Designing a nanobody against a DUF465 domain-containing protein

The target was a DUF465 domain-containing protein from Rhizobiaceae.

Target sequence, possibly a single domain: MDLAKLRDNHQQKLNEYEHQLQHMEENETKHFRQEGGGPLADITEEIKAEYRRHIQTYAAIIAEIDAILGV

Starting nanobody, numbered sequentially along the chain: QVQLVESGGGSVQAGGSLRLSCAASGTTFNIYSMGWFRQAPGKEREGVAALKVRSGSTYYADSVKGRFTVSLDNAKNTVYLQMNSLKPEDTALYYCAAGPYFRLGGGTNEYIQYWGQGTQVTVSA

A model of the two together, with the target as the first chain:
């Protein structure tokens, strides 16, 4: 596998999570979960935290590849 | 967890120079980008300069290219911003930023993990 191509693939995934997080922030999007007919739980911050963790994971991989490639 | 401590702000006349410092302490193994943002009164915070910690690559906002230089002293975990040929429009509160990833322009920066408290730069005509 071409290392530059692998880097680009990971960058694309990072961009997707970044875009989703940006969309949630700009539109003040809320997410809810309902269990067993109970009250709606606001899980918006849990979802944002999950997206931030994904961004961090891909950023770490990209940083390692960038160091190898010298870019 | 990371603490960022900024210094070097002050007042200067147009055409002058200042050097900002940002010392990072704590656990930095997940920090792959460091840089500087600024916010003038009544304006949105904007990216100024950044570098990739592992490769040393640097990036600049168009408004500061050729005048500002960002650099890193790995031994001291300190990032610097050398600001030359300062203009009144460079007046702002300057923030150090660090995290796994961030962009200088556009979009949200909700995922930047660490910010300094800011240091004031004032450039008089």
């Amino acid at each position: 596998m071409d290392l530059a191509k692998l880097r680009d693939n990971h960058q694309q995934k990072l961009n997707e999570y970044e875009h989703q997080l940006q969309h949630m922030e700009e539109n003040e999007t809320k997410h809810f979960r309902q269990e067993g007919g109970g009250p709606l739980a606001d899980i918006t911050e849990e979802i944002k935290a999950e997206y931030r963790r994904h961004i961090q994971t891909y950023a770490a991989i990209i940083a390692e590849i960038d160091a190898i490639l010298g870019v | 967890q990371v603490q960022l401590v900024e210094s070097g702000g002050g007042s200067v006349q147009a055409g002058g120079s200042l050097r900002l410092s940002c010392a990072a302490s704590g656990t930095t193994f997940n920090i792959y980008s460091m840089g500087w943002f600024r916010q003038a009164p009544g304006k949105e915070r904007e990216g100024v300069a950044a570098l990739k910690v592992r490769s040393g690559s640097t990036y600049y906002a168009d408004s500061v290219k050729g005048r500002f230089t960002v650099s890193l002293d790995n031994a001291k975990n300190t990032v610097y911003l050398q600001m030359n040929s300062l203009k009144p429009e460079d007046t702002a509160l300057y923030y150090c930023a660090a995290g796994p990833y961030f962009r200088l322009g556009g979009g949200t920066n909700e995922y930047i993990q660490y910010w300094g408290q800011g240091t004031q730069v004032t450039v008089s005509a």

All structures and changes in binding described here were computed, not measured.

Round 1. Asn30Gly/Tyr101Gln lowered predicted affinity relative to the starting design, which remained the running best. The binder's Asn30, in CDR1, had made no stable contact, while Tyr101, in CDR3, had rested against target Leu14 and Glu18. The variant could not be placed reliably on the target, and the loss could not be assigned to either replacement.

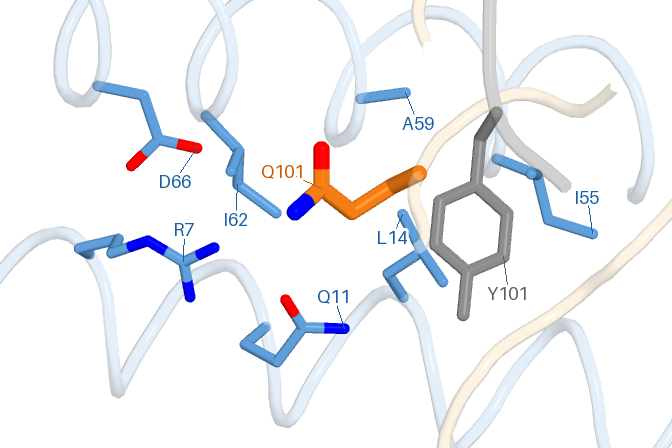
Tyr101Gln near target Gln11, Leu14 and Ile62, with the old side chain gray, the new one orange and target residues blue. The close-ups each come from a single predicted structure, whose polar contacts are dashed; a bond that most other predictions lack is treated as absent in the text.

Round 2. With Tyr101Gln alone, predicted affinity was essentially unchanged, and the replacement was not kept. Glutamine still touched target Leu14 and added a hydrogen bond to target Gln11. Elsewhere, binder Tyr111 lost its hydrogen bond to target Glu18, and binder Glu110 its packing against target Glu25, so gains and losses may have cancelled.

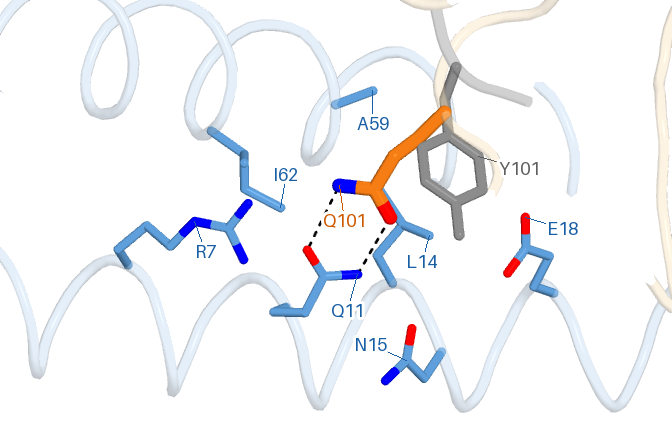
Tyr101Gln beside target Gln11, Leu14 and Glu18.

Round 3. Predicted affinity rose with Asn30Gly/Tyr111Leu, which became the running best. In CDR3, Leu111 retained tyrosine's packing against target Glu18 and Ile55 but gave up the hydrogen bond to Glu18 and the contact with Leu21. Binder Gly30 made no lasting contact, while binder Lys52 gained a hydrogen bond to the backbone of target Val71. The smaller leucine may have let the nanobody settle differently, although neither replacement was tested alone.

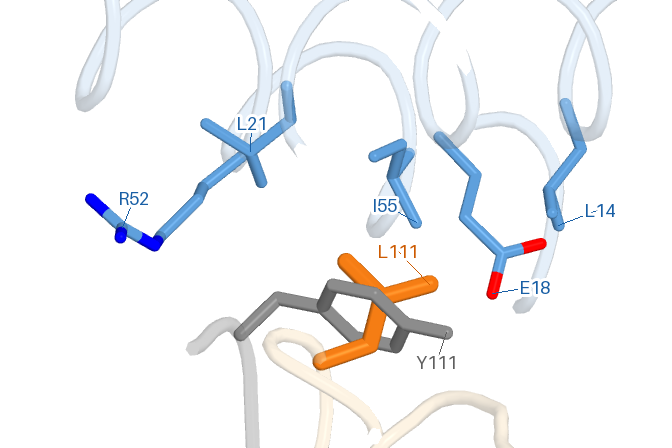
Tyr111Leu among target Glu18, Leu21 and Ile55.

Round 4. Ser55Asp made predicted affinity fall sharply and was discarded. This CDR2 serine had lain against target Asp66 and hydrogen-bonded to the backbone of target Val71. No dependable binding pose emerged for the variant, plausibly because the new negative charge was repelled by Asp66.

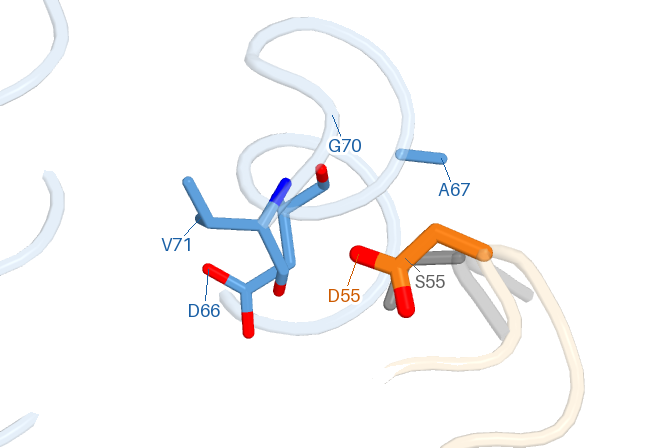
Ser55Asp laid onto the earlier design's pose, near target Asp66 and Val71.

Round 5. Tyr101Gln, now in the design carrying Gly30 and Leu111, increased predicted affinity and was kept. Here the tyrosine had packed only against target Leu14, and glutamine preserved that contact while its amide side chain offered a hydrogen bond to target Gln11. Unlike in round 2, there was no binder Tyr111 hydrogen bond left to lose, which may explain why the same replacement fared differently.

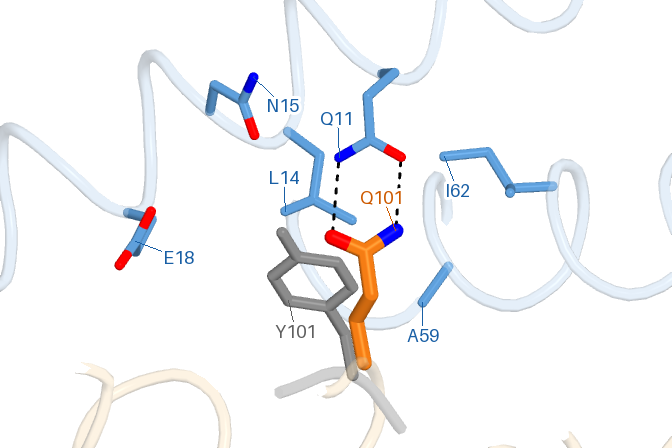
Tyr101Gln with target Gln11, Leu14 and Asn15.

Round 6. Predicted affinity was far lower with Tyr32Arg/Pro100Ser, so the running best stood. Tyr32 in CDR1 had covered target Ala59, Ala60 and Ala63, and Pro100 in CDR3 had leaned on target Ile55. The variant's placement was uncertain. Charged and polar side chains probably suited this nonpolar helical surface poorly, and removing proline may also have loosened the loop.

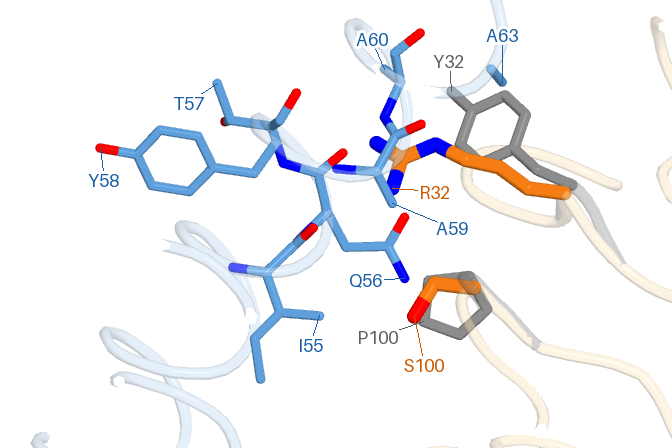
Tyr32Arg/Pro100Ser laid onto the earlier design's pose, near target Ile55, Ala59, Ala60 and Ala63.

Round 7. Ser33Ala/Phe102Ile gave higher predicted affinity, and both replacements were carried forward. Neither position, in CDR1 and CDR3 respectively, touched the target consistently before or after, so the contacts did not explain the gain. An indirect effect on the neighbouring binder residues Tyr32 and Gln101 was one possibility.

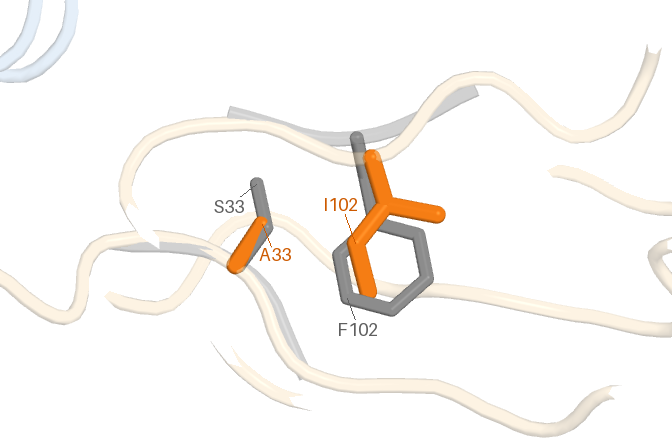
Ser33Ala/Phe102Ile, with no target residue close enough to be drawn.

Round 8. Predicted affinity fell steeply with Arg103Pro, which was rejected. The CDR3 arginine had formed a hydrogen bond with target Asn15 and a salt bridge with target Glu18, and the variant had no reliable pose. Besides lacking arginine's charged group, proline restricts the backbone and may have distorted the loop.

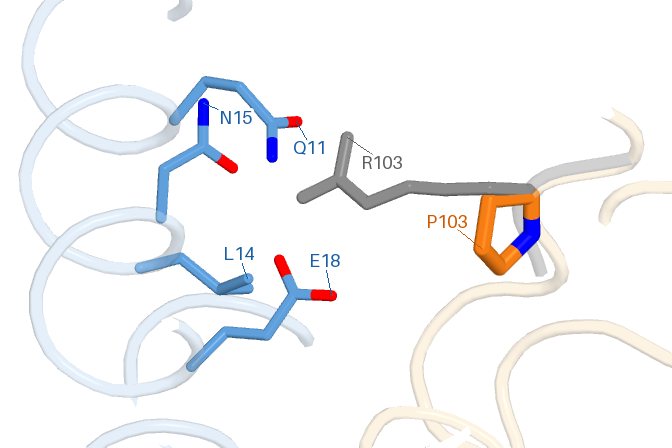
Arg103Pro laid onto the earlier design's pose, near target Asn15 and Glu18.

Round 9. Arg54Lys left predicted affinity about the same, and arginine stayed. At this CDR2 position, lysine preserved the packing against target Ala63 and the salt bridge to target Glu64, and also packed against that glutamate. The positive charge seemed to matter more than which side chain supplied it.

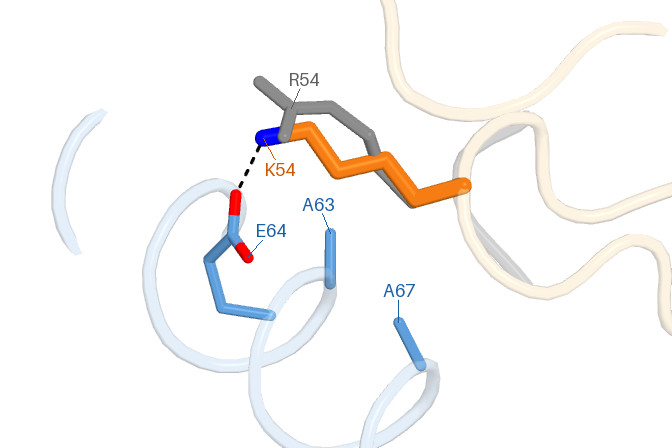
Arg54Lys beside target Ala63, Glu64 and Ala67.

Round 10. Lys52Asn caused a large decrease in predicted affinity and was dropped. Although close to the similarly charged target Arg7, this CDR2 lysine had made a salt bridge to target Asp66 and a hydrogen bond to the backbone of target Val71. The variant could not be positioned with confidence. Short, neutral asparagine could not form the salt bridge and probably lacked the reach for the hydrogen bond.

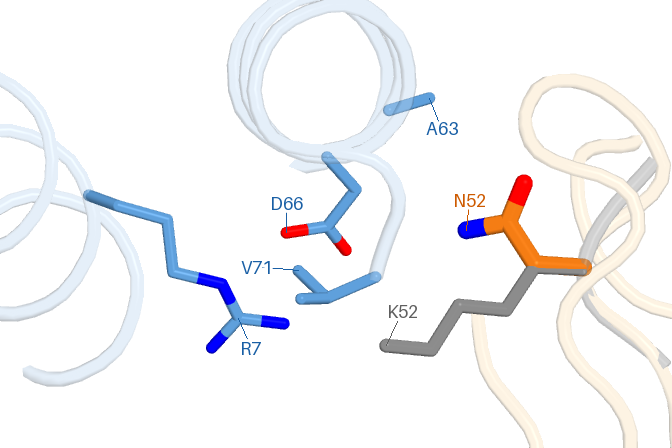
Lys52Asn laid onto the earlier design's pose, near target Arg7, Asp66 and Val71.

Round 11. Predicted affinity held roughly steady with Ser57Asn/Arg103His, and the pair was not adopted. In CDR2, Asn57 rested against target Val71 in place of serine's hydrogen bond to that residue's backbone. Binder His103 lost arginine's links to target Asn15 and Glu18. Unless the replacements offset each other, those links were dispensable, suggesting that proline itself had been the problem in round 8.

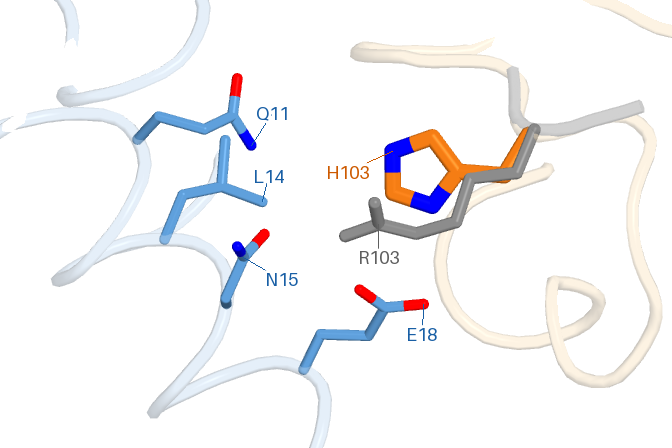
Arg103His near target Asn15 and Glu18.

Round 12. With Arg54Tyr/Gln101Tyr, predicted affinity was much lower, and neither was kept. The pair removed the side chains responsible for the salt bridge to target Glu64 and the hydrogen bond to target Gln11, leaving no trustworthy pose. Rounds 5 and 9 suggested that both losses could matter, but their shares remained unknown.

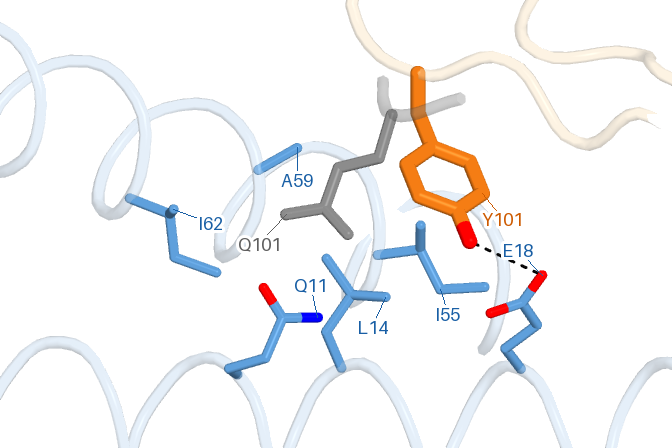
Gln101Tyr near target Gln11, Leu14 and Glu18.

Round 13. Ser57Ile greatly decreased predicted affinity and was set aside. Isoleucine touched target Val71 without serine's hydrogen bond. Binder Tyr32 also left target Ala59 and Ala60 for Glu64, and binder Arg54 gained contact with target Ala67. Since asparagine had lost the same hydrogen bond without evident cost, isoleucine's branched, nonpolar bulk and the accompanying rearrangement were likelier causes.

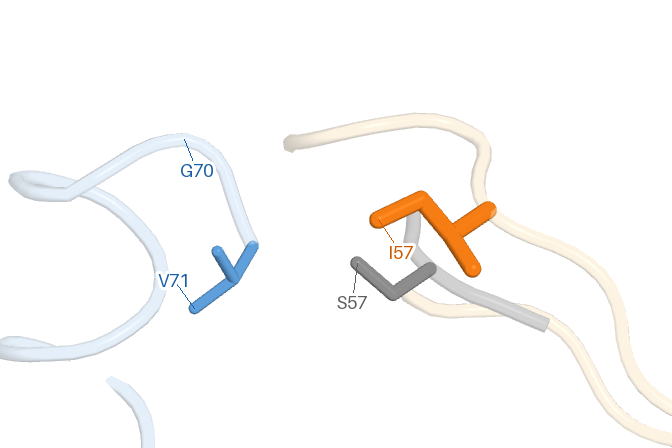
Ser57Ile beside target Gly70 and Val71.

Round 14. Predicted affinity fell far below the running best with Lys52Asn/Gln113Ile, which was discarded. Gln113 in CDR3 had only grazed target Gln56, whereas binder Lys52 had held target Asp66 and Val71. No clear pose emerged. Lys52Asn alone had been enough for such a loss in round 10, and the added isoleucine did not rescue it.

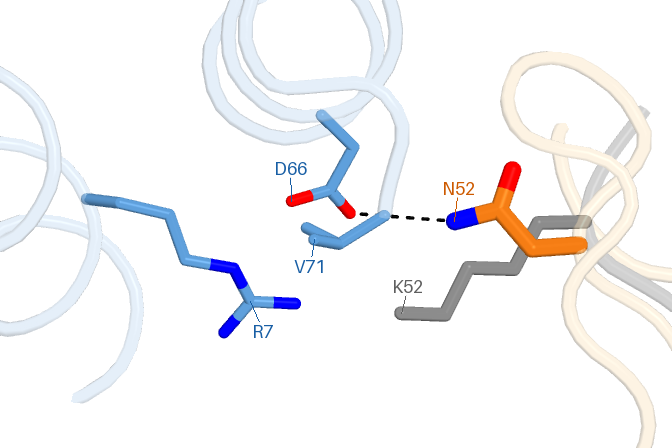
Lys52Asn with target Arg7, Asp66 and Val71.

Round 15. Glu110Ala lowered predicted affinity sharply and was not retained. The CDR3 glutamate had packed against target Leu21, Gln22 and Glu25, despite sharing Glu25's charge. With alanine the nanobody shifted, so that Ala110 met target Ile55 and made a backbone hydrogen bond to target Gln56. Binder Lys52 lost its salt bridge to target Asp66, and binder Tyr32 traded target Ala59 for Glu64. These disruptions apparently outweighed any relief of charge repulsion.

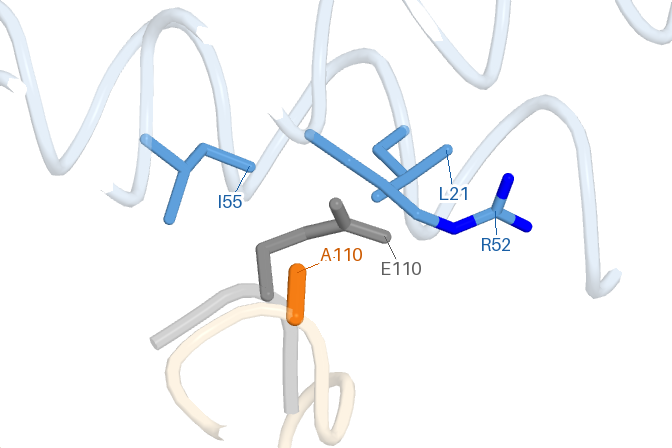
Glu110Ala near target Leu21, Arg52 and Ile55, with the old binder laid onto the new pose.

Round 16. A large fall in predicted affinity followed Gln101Leu/Thr108Leu, and the running best was unchanged. Binder Leu101 lay against target Ala59, Ile62 and Ala63 instead of Gln11 and Leu14. Also in CDR3, Leu108 contacted target Glu18, Leu21 and Gln22, where threonine had merely brushed Gln22. However, binder Ser57 lost its hydrogen bond to target Val71, and binder Pro100 its contact with target Ile55. The added nonpolar packing seemingly could not make up for what it displaced.

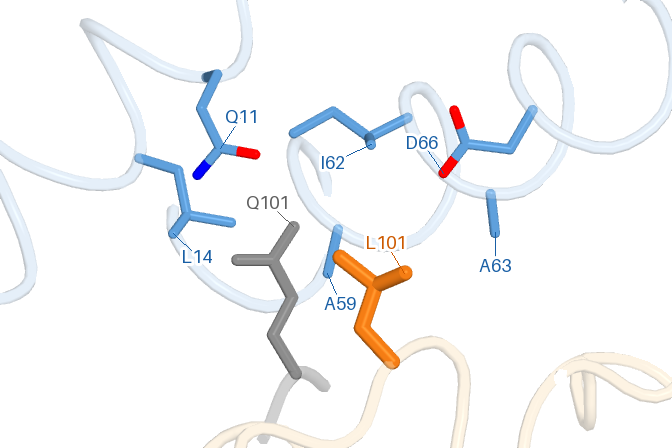
Gln101Leu among target Gln11, Leu14, Ala59, Ile62 and Ala63.

Round 17. Tyr32Met gave much lower predicted affinity and was rejected. Tyrosine had spanned target Ala59, Ala60 and Ala63, and the variant could not be placed reliably. Because methionine is hydrophobic but flexible, the result suggested that this alanine patch favoured a broad, rigid ring over nonpolar character alone.

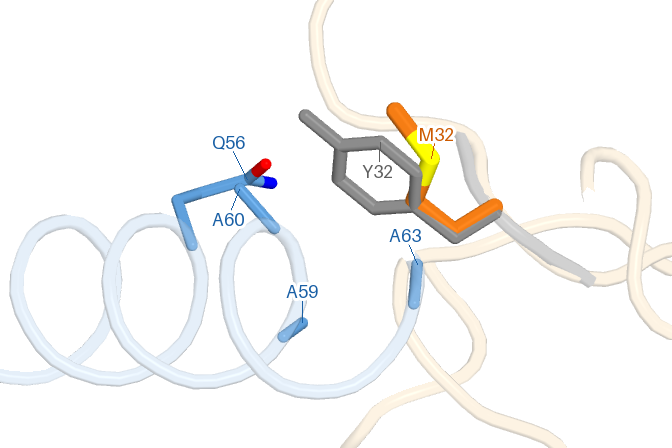
Tyr32Met laid onto the earlier design's pose, near target Ala59, Ala60 and Ala63.

The overall best design came from round 7 and carried Asn30Gly/Ser33Ala/Tyr101Gln/Phe102Ile/Tyr111Leu. Its predicted affinity was far higher than the starting design's, and its interface was modelled with moderate confidence.

Final sequence: QVQLVESGGGSVQAGGSLRLSCAASGTTFGIYAMGWFRQAPGKEREGVAALKVRSGSTYYADSVKGRFTVSLDNAKNTVYLQMNSLKPEDTALYYCAAGPQIRLGGGTNELIQYWGQGTQVTVSA

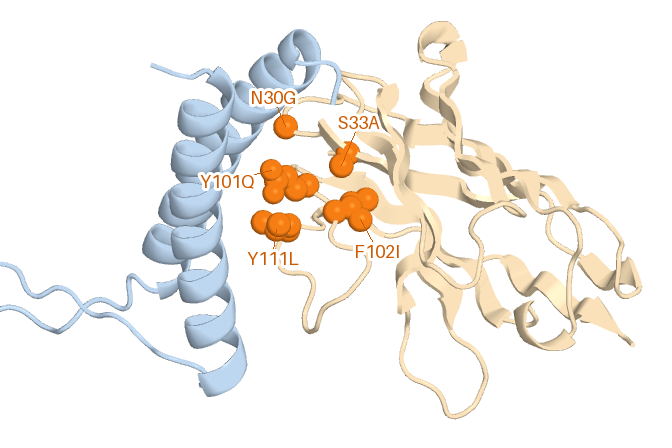
The whole final complex, with the target pale blue, the binder pale orange and side chains that differ from the start as orange spheres.

Against this target, the predictions favoured an aromatic ring at binder position 32 over the alanine patch, and positive charges at binder positions 52 and 54 facing target Asp66 and Glu64. Small, uncharged polar residues suited binder positions 55 and 57, beside the backbone of target Val71. In CDR3, the favoured combination placed Pro100 and Leu111 against target Ile55, the amide of Gln101 by target Gln11, and Glu110 along target Leu21, Gln22 and Glu25. On the binder side, the predictions argued against methionine at 32, a short neutral residue at 52, negative charge at 55, branched nonpolar bulk at 57, proline at 103, trimming 110 to alanine, and paired leucines at 101 and 108.